The binder covered a patch of beta strands and adjoining loops on a DUF3892 domain-containing protein from Limimaricola. This surface included the target's N-terminus and mixed exposed hydrophobic side chains with polar and charged ones. The binder, a 65-residue miniprotein, met it with two helices. All structures and binding changes here were computed predictions, never laboratory measurements.

Target sequence: MQKTIQIKCIRRANHWKPRGSISHVGGGSLANRWKLELDEVIQKIESRDCMFFVNVGSDPVAVKVAVDREGTKYIKTVADGDFPTHLLNLPECP

Starting binder sequence: SPELEESIAILRGAIRYDRRRLARLEARGEGDSRRARELRREIRRLRRNLRRNERALAEERAAAQ

Co-folded model of the target and the binder:
Amino acid sequence: MQKTIQIKCIRRANHWKPRGSISHVGGGSLANRWKLELDEVIQKIESRDCMFFVNVGSDPVAVKVAVDREGTKYIKTVADGDFPTHLLNLPECP
Amino acid sequence: SPELEESIAILRGAIRYDRRRLARLEARGEGDSRRARELRREIRRLRRNLRRNERALAEERAAAQ
């Protein structure tokens, strides 16, 4: 069984990088918040343990692992092309 | 299991979204593009996950009888 997990917020390490340096993602309810480091999210996606998603309007959109020009892994939606716009538009995690 | 039913609904919705995106690319003559290939791979991945969750739900329901 694969869990589906909604990402509701992000944390950025530094805004000066062109693709946004998402360091963490988070979600859950106010009572049961969670936060994961980017490397943990990538590991869970690549091992097929979890399917992470965001809502674009009312549509769930899957999050995938991508590789930049320097060979560094990051996350995006399929809707984002090479730039993770839907993820970068999420609010900051508290 | 309401969590399992929700996951199945989410996976079905994500597949529908990706299929709509793929259909738009194909209509523009971009069916052989890198993006179209990425969408096909992602749809296959999502379908495998959906089947696992549907099987788990069916087994859960059978055990409750």

At the outset, helix 1 ran from target M1 and T4 past F53 and P60 to D59 and A79, while helix 2 lay against target Q2, M51 and V78. Each candidate was built on, and compared with, the best design so far, called the incumbent.

The first candidate carried A14E and Y17R in helix 1. Binder A14 had only grazed target M51 and P60, while Y17 had rested on target D59, V61 and A79. Should both substitutions be made, the prediction ran, recognition of the target would deteriorate sharply. No reliable pose emerged, so new contacts could not be read. Placing two charges against largely nonpolar surface was a plausible cause, and the starting design stayed.

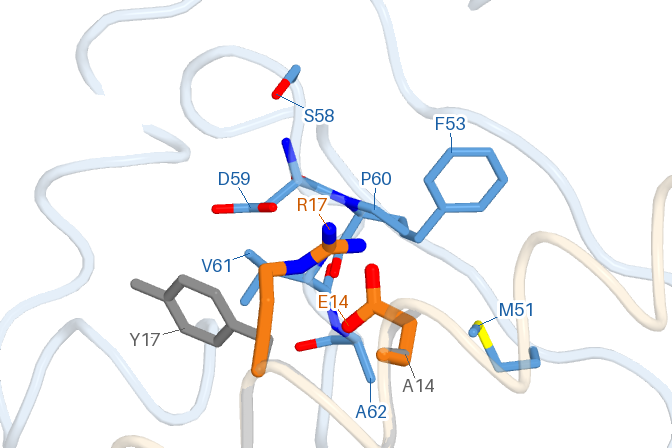
Y17R and A14E, laid onto the earlier pose near target M51, F53, D59, P60 and V61, with old side chains gray, new ones orange and target residues blue. These views use one predicted model apiece and draw its polar contacts as dashes; a bond that most other predictions lack is treated as absent in the text.

The next candidate paired A14M, at that same small alanine, with N49F in helix 2, where the asparagine had hydrogen-bonded to target Q2. With these substitutions, the model suggested, the binder might well bind more avidly, and the candidate became the incumbent. Binder M14 spread over target M51, F53, P60 and A62, and F49 lay against target Q2, R48, C50 and M51. Both probably buried more nonpolar surface, though their contributions could not be separated.

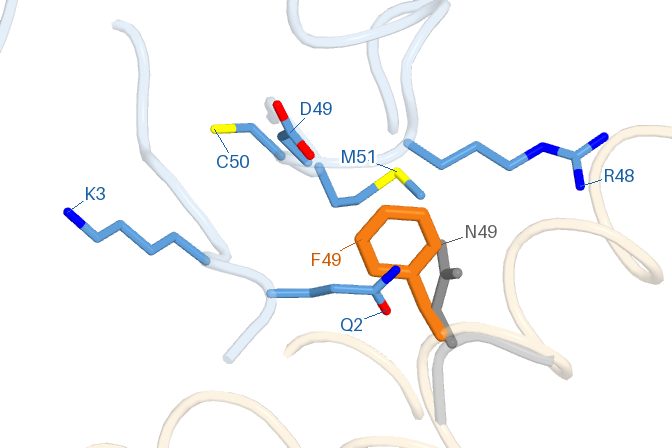
N49F beside target Q2, R48, C50 and M51.

E42V and N53H changed helix 2, where E42 had leaned on target V78 and N53 had brushed target Q2. Predicted affinity was logged as greatly worsened, and the pair was dropped. Binder V42 still touched V78 and H53 hydrogen-bonded to the Q2 backbone, but binder R45 lost its bond to the backbone of target V63 and sat near target R48. That meeting of positive charges may have contributed.

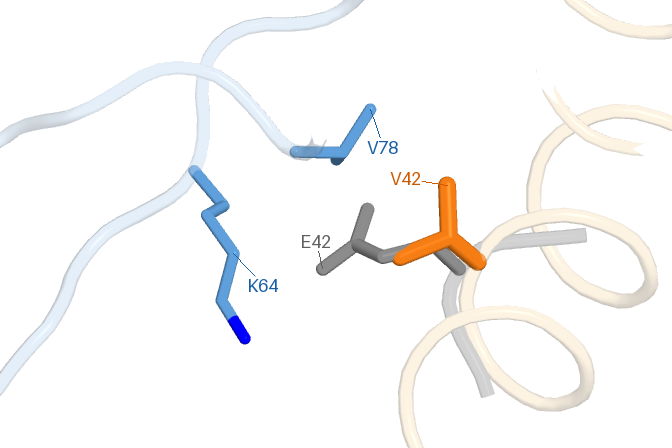
E42V with target K64 and V78.

L11F and D18A replaced helix 1 residues in faint contact, L11 with target T4 and M51, and D18 with target V78. The binder's modelled grip was thereby kept about as it was, and the incumbent stood. Binder F11 settled onto T4 and M51, while A18 had no lasting partner. Losses elsewhere, including binder I10 on target P60 and binder M14 on target F53, may have offset the larger ring's contribution.

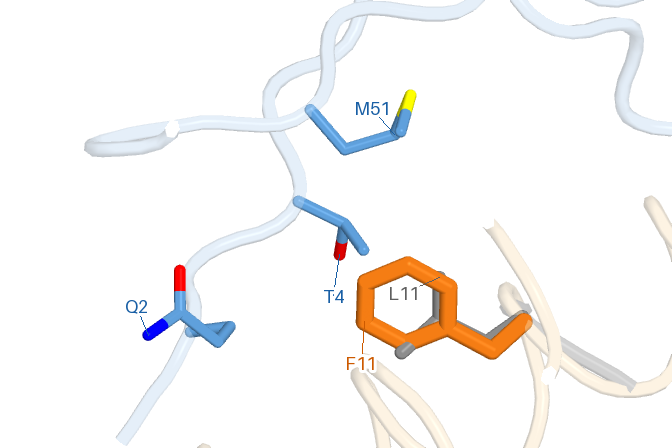
L11F next to target Q2, T4 and M51.

F49R alone replaced the binder ring that had lain against target Q2, R48, C50 and M51. What happened to predicted binding was that it went down steeply, so F49 stayed. The arginine hydrogen-bonded to Q2 and still touched M51, but gave up the packing on C50 and R48 and brought its charge close to that target arginine. Lost packing and repulsion probably outweighed the new bond.

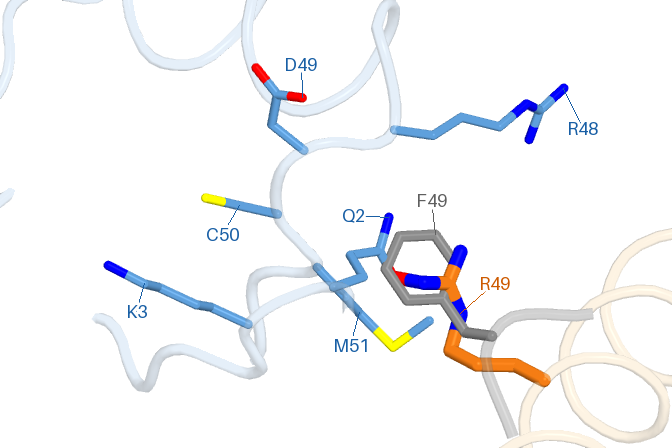
F49R among target Q2, R48, C50 and M51.

Another candidate combined I10A with E42V and N53H. Binder I10 had touched target F53 and P60, with E42 on target V78 and N53 just reaching target Q2. Were all three made, recognition was expected to deteriorate, and none was adopted. Binder A10 kept only F53, V42 kept V78, and H53 hydrogen-bonded to target T4. Binder R45 again lost its backbone bond and neared target R48. The loss was milder than with E42V and N53H alone, suggesting that I10A softened it.

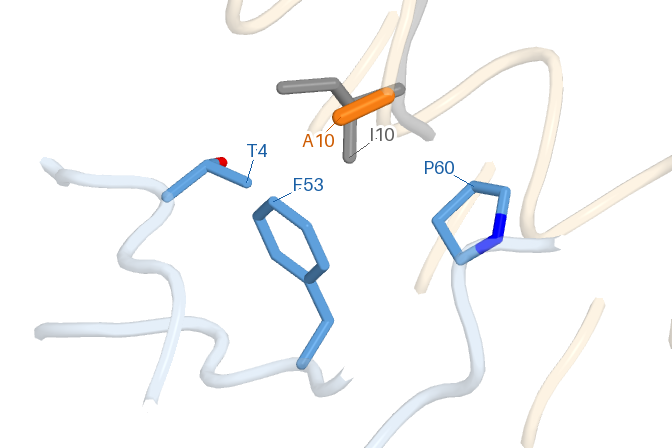
I10A with target T4, F53 and P60.

R35T removed a helix 2 arginine that had hydrogen-bonded to the backbone of target A79. With this substitution, the binder was predicted to bind less avidly, and R35 was retained. T35 made no consistent contact, presumably because threonine was too short to reach the target's loop.

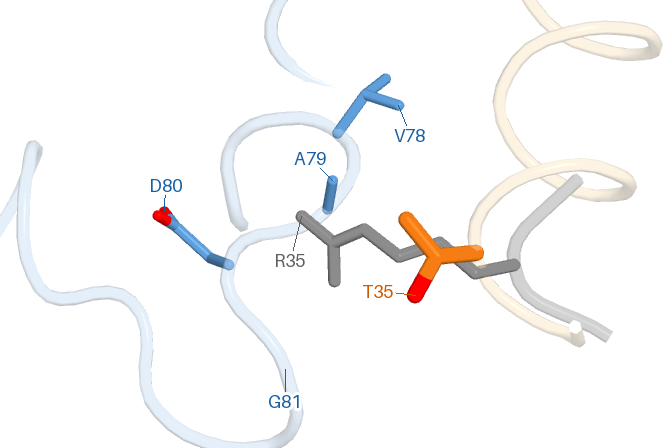
R35T by target V78, A79, D80 and G81.

R21L and R45I exchanged one arginine in each helix. Binder R21 had rested on target A79, while R45 had touched target M51 and bonded to the backbone of target V63. Computed affinity was logged as improved, making this the incumbent. The new side chains made only glancing contact, L21 with target V78 and A79, and I45 with target R48 and M51. However, binder M14 gained target V61 and binder Y17 gained V78. Closer seating of helix 1, or less positive charge, could have explained the pair's gain.

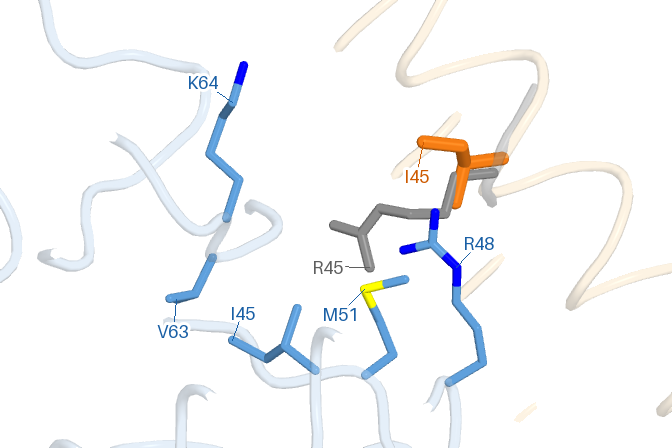
Binder substitution R45I near the target's own I45, R48, M51, V63 and K64.

The binder was then altered by R20K, at a helix 1 arginine that had formed a salt bridge with target D59. Its predicted grip remained much as it was, and the substitution was not carried forward. K20 found no steady partner, and a bridge from binder E42 to target K64 also disappeared. Neither bridge seemed to matter much here, perhaps because water competes well for surface charges.

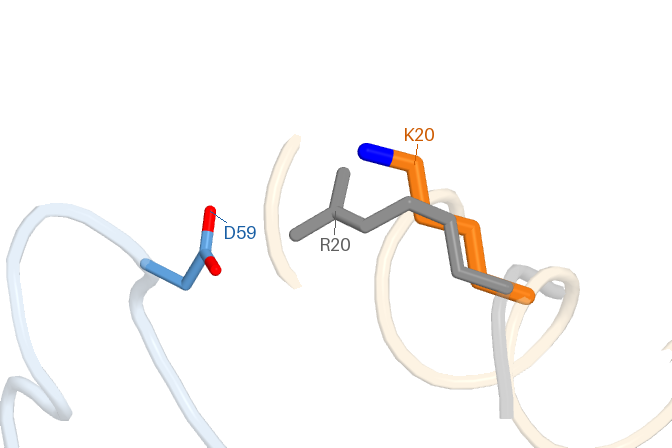
R20K opposite target D59.

I10A was next tried by itself, trimming a side chain that now touched target T4 and F53. What happened to modelled binding was that it went up, and A10 entered the incumbent. The alanine kept F53, while binder S7 stopped packing against T4 and the bridge from binder E42 to target K64 was lost. These contacts did not explain the gain.

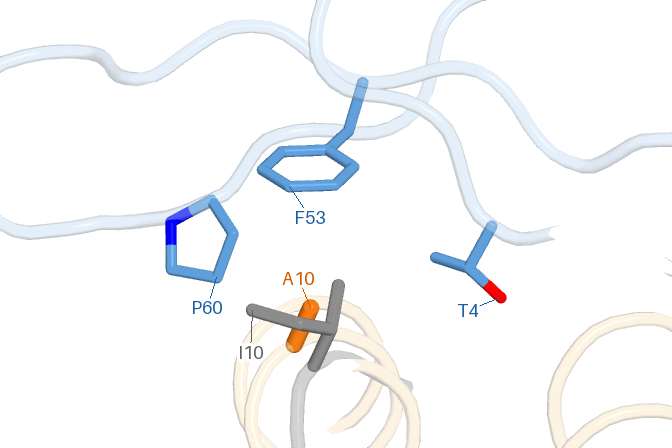
I10A alongside target T4, F53 and P60.

R20Y and F49L replaced the binder's salt-bridge partner for target D59 and its ring on target Q2, R48, C50 and M51. Should both be made, recognition was forecast to deteriorate severely, so the incumbent held. Y20 made no stable contact, and L49 kept only Q2 and M51. Binder Y17 also left target V78, and binder I45 left target R48. Since losing the D59 bridge had been tolerated earlier, the missing ring was the likelier cause.

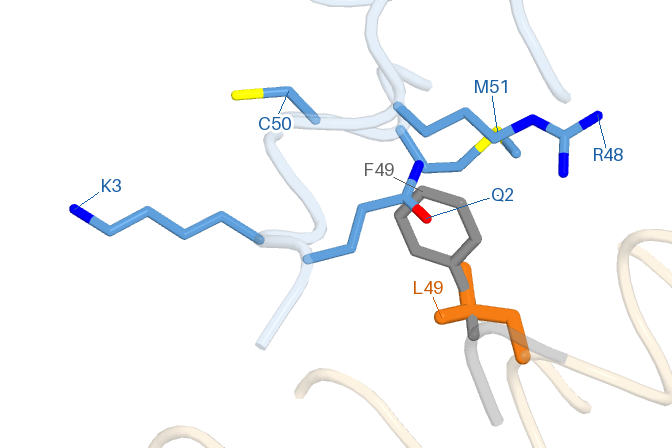
F49L with target Q2, R48, C50 and M51.

F49Y added a hydroxyl to that ring, and came with R52H, where the binder's arginine had touched and hydrogen-bonded to target Q2. With this pair, the model indicated, the binder might well bind less avidly, and both were set aside. Y49 held Q2 and M51 but not target R48 or C50, and H52 had no lasting contact. Either loss could have been responsible.

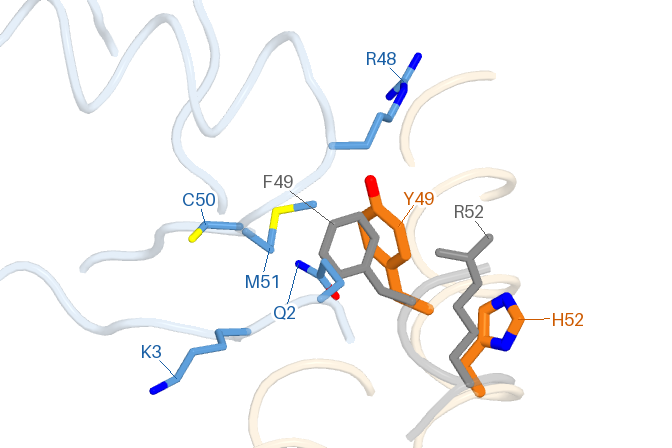
F49Y and R52H near target Q2, K3, R48, C50 and M51.

F49Y was also paired with R35Y, at a binder arginine then bonded to the backbone of target V78. Expected affinity was logged as worsened, leaving the incumbent in place. Y35 preserved the backbone bond, but Y49 again missed target R48 and C50, and binder Y17 slipped off V78. The repeated pattern suggested that the hydroxyl fitted poorly at position 49, although F49Y was never tested alone.

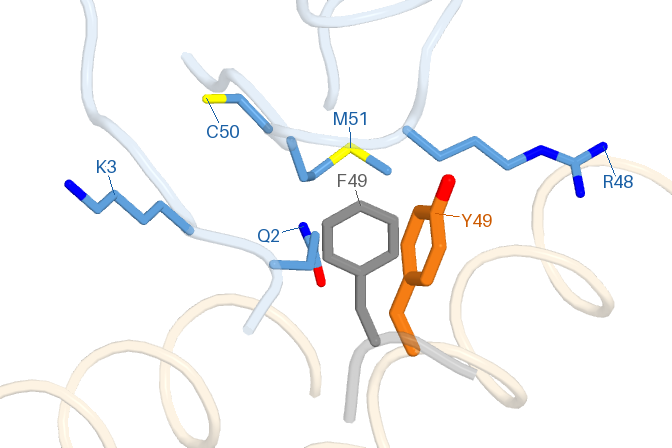
F49Y beside target Q2, R48, C50 and M51.

Helix 1 was altered by L4F, S7N and Y17A. Binder L4 had lacked a regular partner, S7 had hydrogen-bonded to target T4, and Y17 had covered target D59, V61, V78 and A79. The computed grip was thereby loosened drastically, and the candidate was discarded with no trustworthy pose to inspect. Both candidates without a pose had lost Y17, which pointed to its ring as an anchor without proving it.

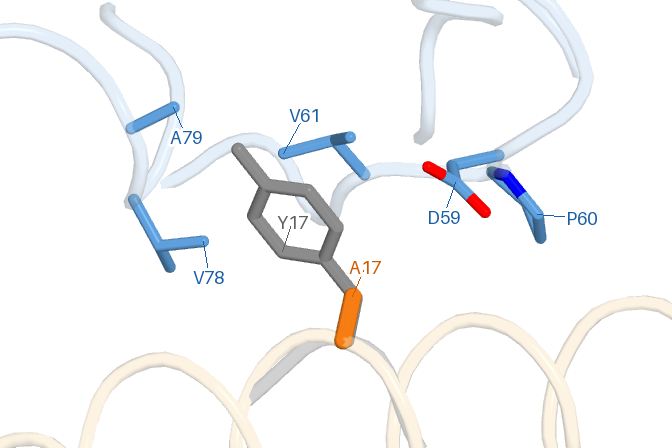
Y17A, laid onto the earlier pose, with target D59, P60, V61, V78 and A79.

M14L came with E54Q. Binder M14 had spanned target M51, F53, P60, V61 and A62, whereas E54 in helix 2 had made no sustained contact. What happened to predicted binding was that it fell a long way, and neither was kept. L14 lost M51 while retaining the rest, and Q54 remained unengaged. Branched leucine probably lacked methionine's flexible reach, though an effect of E54Q could not be excluded.

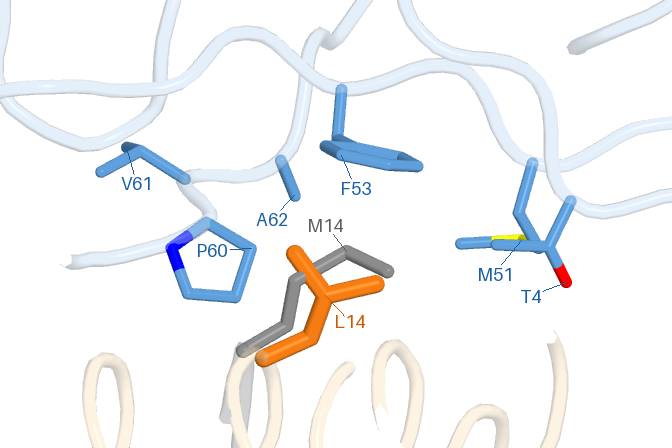
M14L over target M51, F53, P60, V61 and A62.

R48E, R52N and N53H clustered late in helix 2. Binder R48 had sat near the target's own R48, R52 had bonded to target Q2, and N53 had no steady partner. Should all three be made, recognition was predicted to improve, and this candidate became the incumbent. E48 skimmed Q2, N52 kept the hydrogen bond, and H53 lay along target M1, Q2 and K3 while bonding to T4. Binder A56 also reached M1. Relieved repulsion and better coverage of the target's N-terminus were plausible reasons. Suspicion for the earlier losses involving N53H thus shifted toward E42V, though the backgrounds differed.

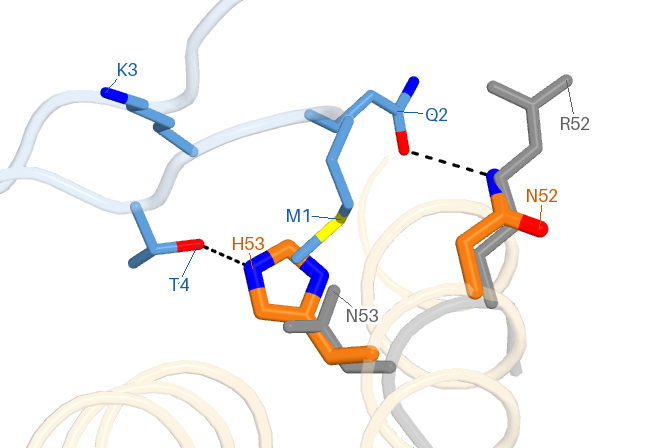
N53H and R52N with target M1, Q2, K3 and T4.

L4D, Y17H and F49I were tried together. Binder L4 had grazed target M1, Y17 had covered target D59, V61, V78 and A79, and F49 had touched target Q2, R48, C50 and M51. With these substitutions, the binder was expected to bind far less avidly, and the incumbent remained. D4 still grazed M1, but H17 kept only V61 and I49 only Q2. Shrinking both large aromatic side chains was the likely cause.

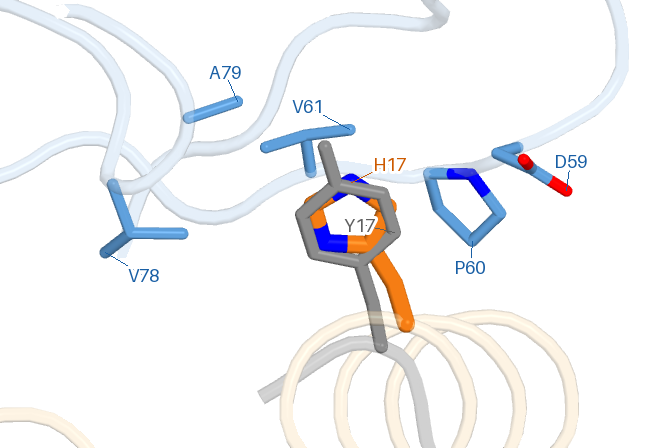
Y17H near target D59, P60, V61, V78 and A79.

The best design overall carried I10A, A14M, R21L, R45I, R48E, N49F, R52N and N53H, and was predicted to bind far better than the start, with a confidently modelled interface.

Final binder sequence: SPELEESIAALRGMIRYDRRLLARLEARGEGDSRRARELRREIRILREFLRNHERALAEERAAAQ

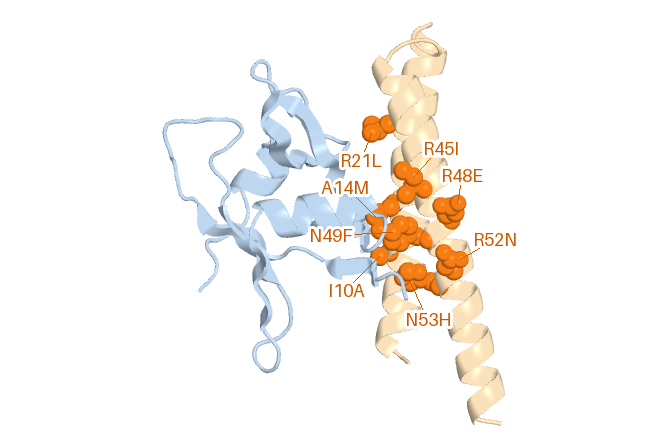
The whole final complex, with the target pale blue, the binder pale orange and side chains that differ from the start as orange spheres.

Taken together, the predictions favored three broad packing contacts: binder M14 across target M51, F53 and P60 to A62, binder Y17 against target D59, V61, V78 and A79, and binder F49 on target Q2, R48, C50 and M51. Around them, single substitutions supported a small alanine at binder position 10 and a long arginine at 35. L21 and I45 were favored as a pair, and E48, N52 and H53 as a group beside the target's N-terminus, while the salt bridge from binder position 20 appeared dispensable. The clearest thing to avoid was arginine at binder position 49, next to target R48. Combined substitutions also argued against leucine, isoleucine or tyrosine there, glutamate or leucine at 14, arginine, alanine or histidine at 17, and valine at 42.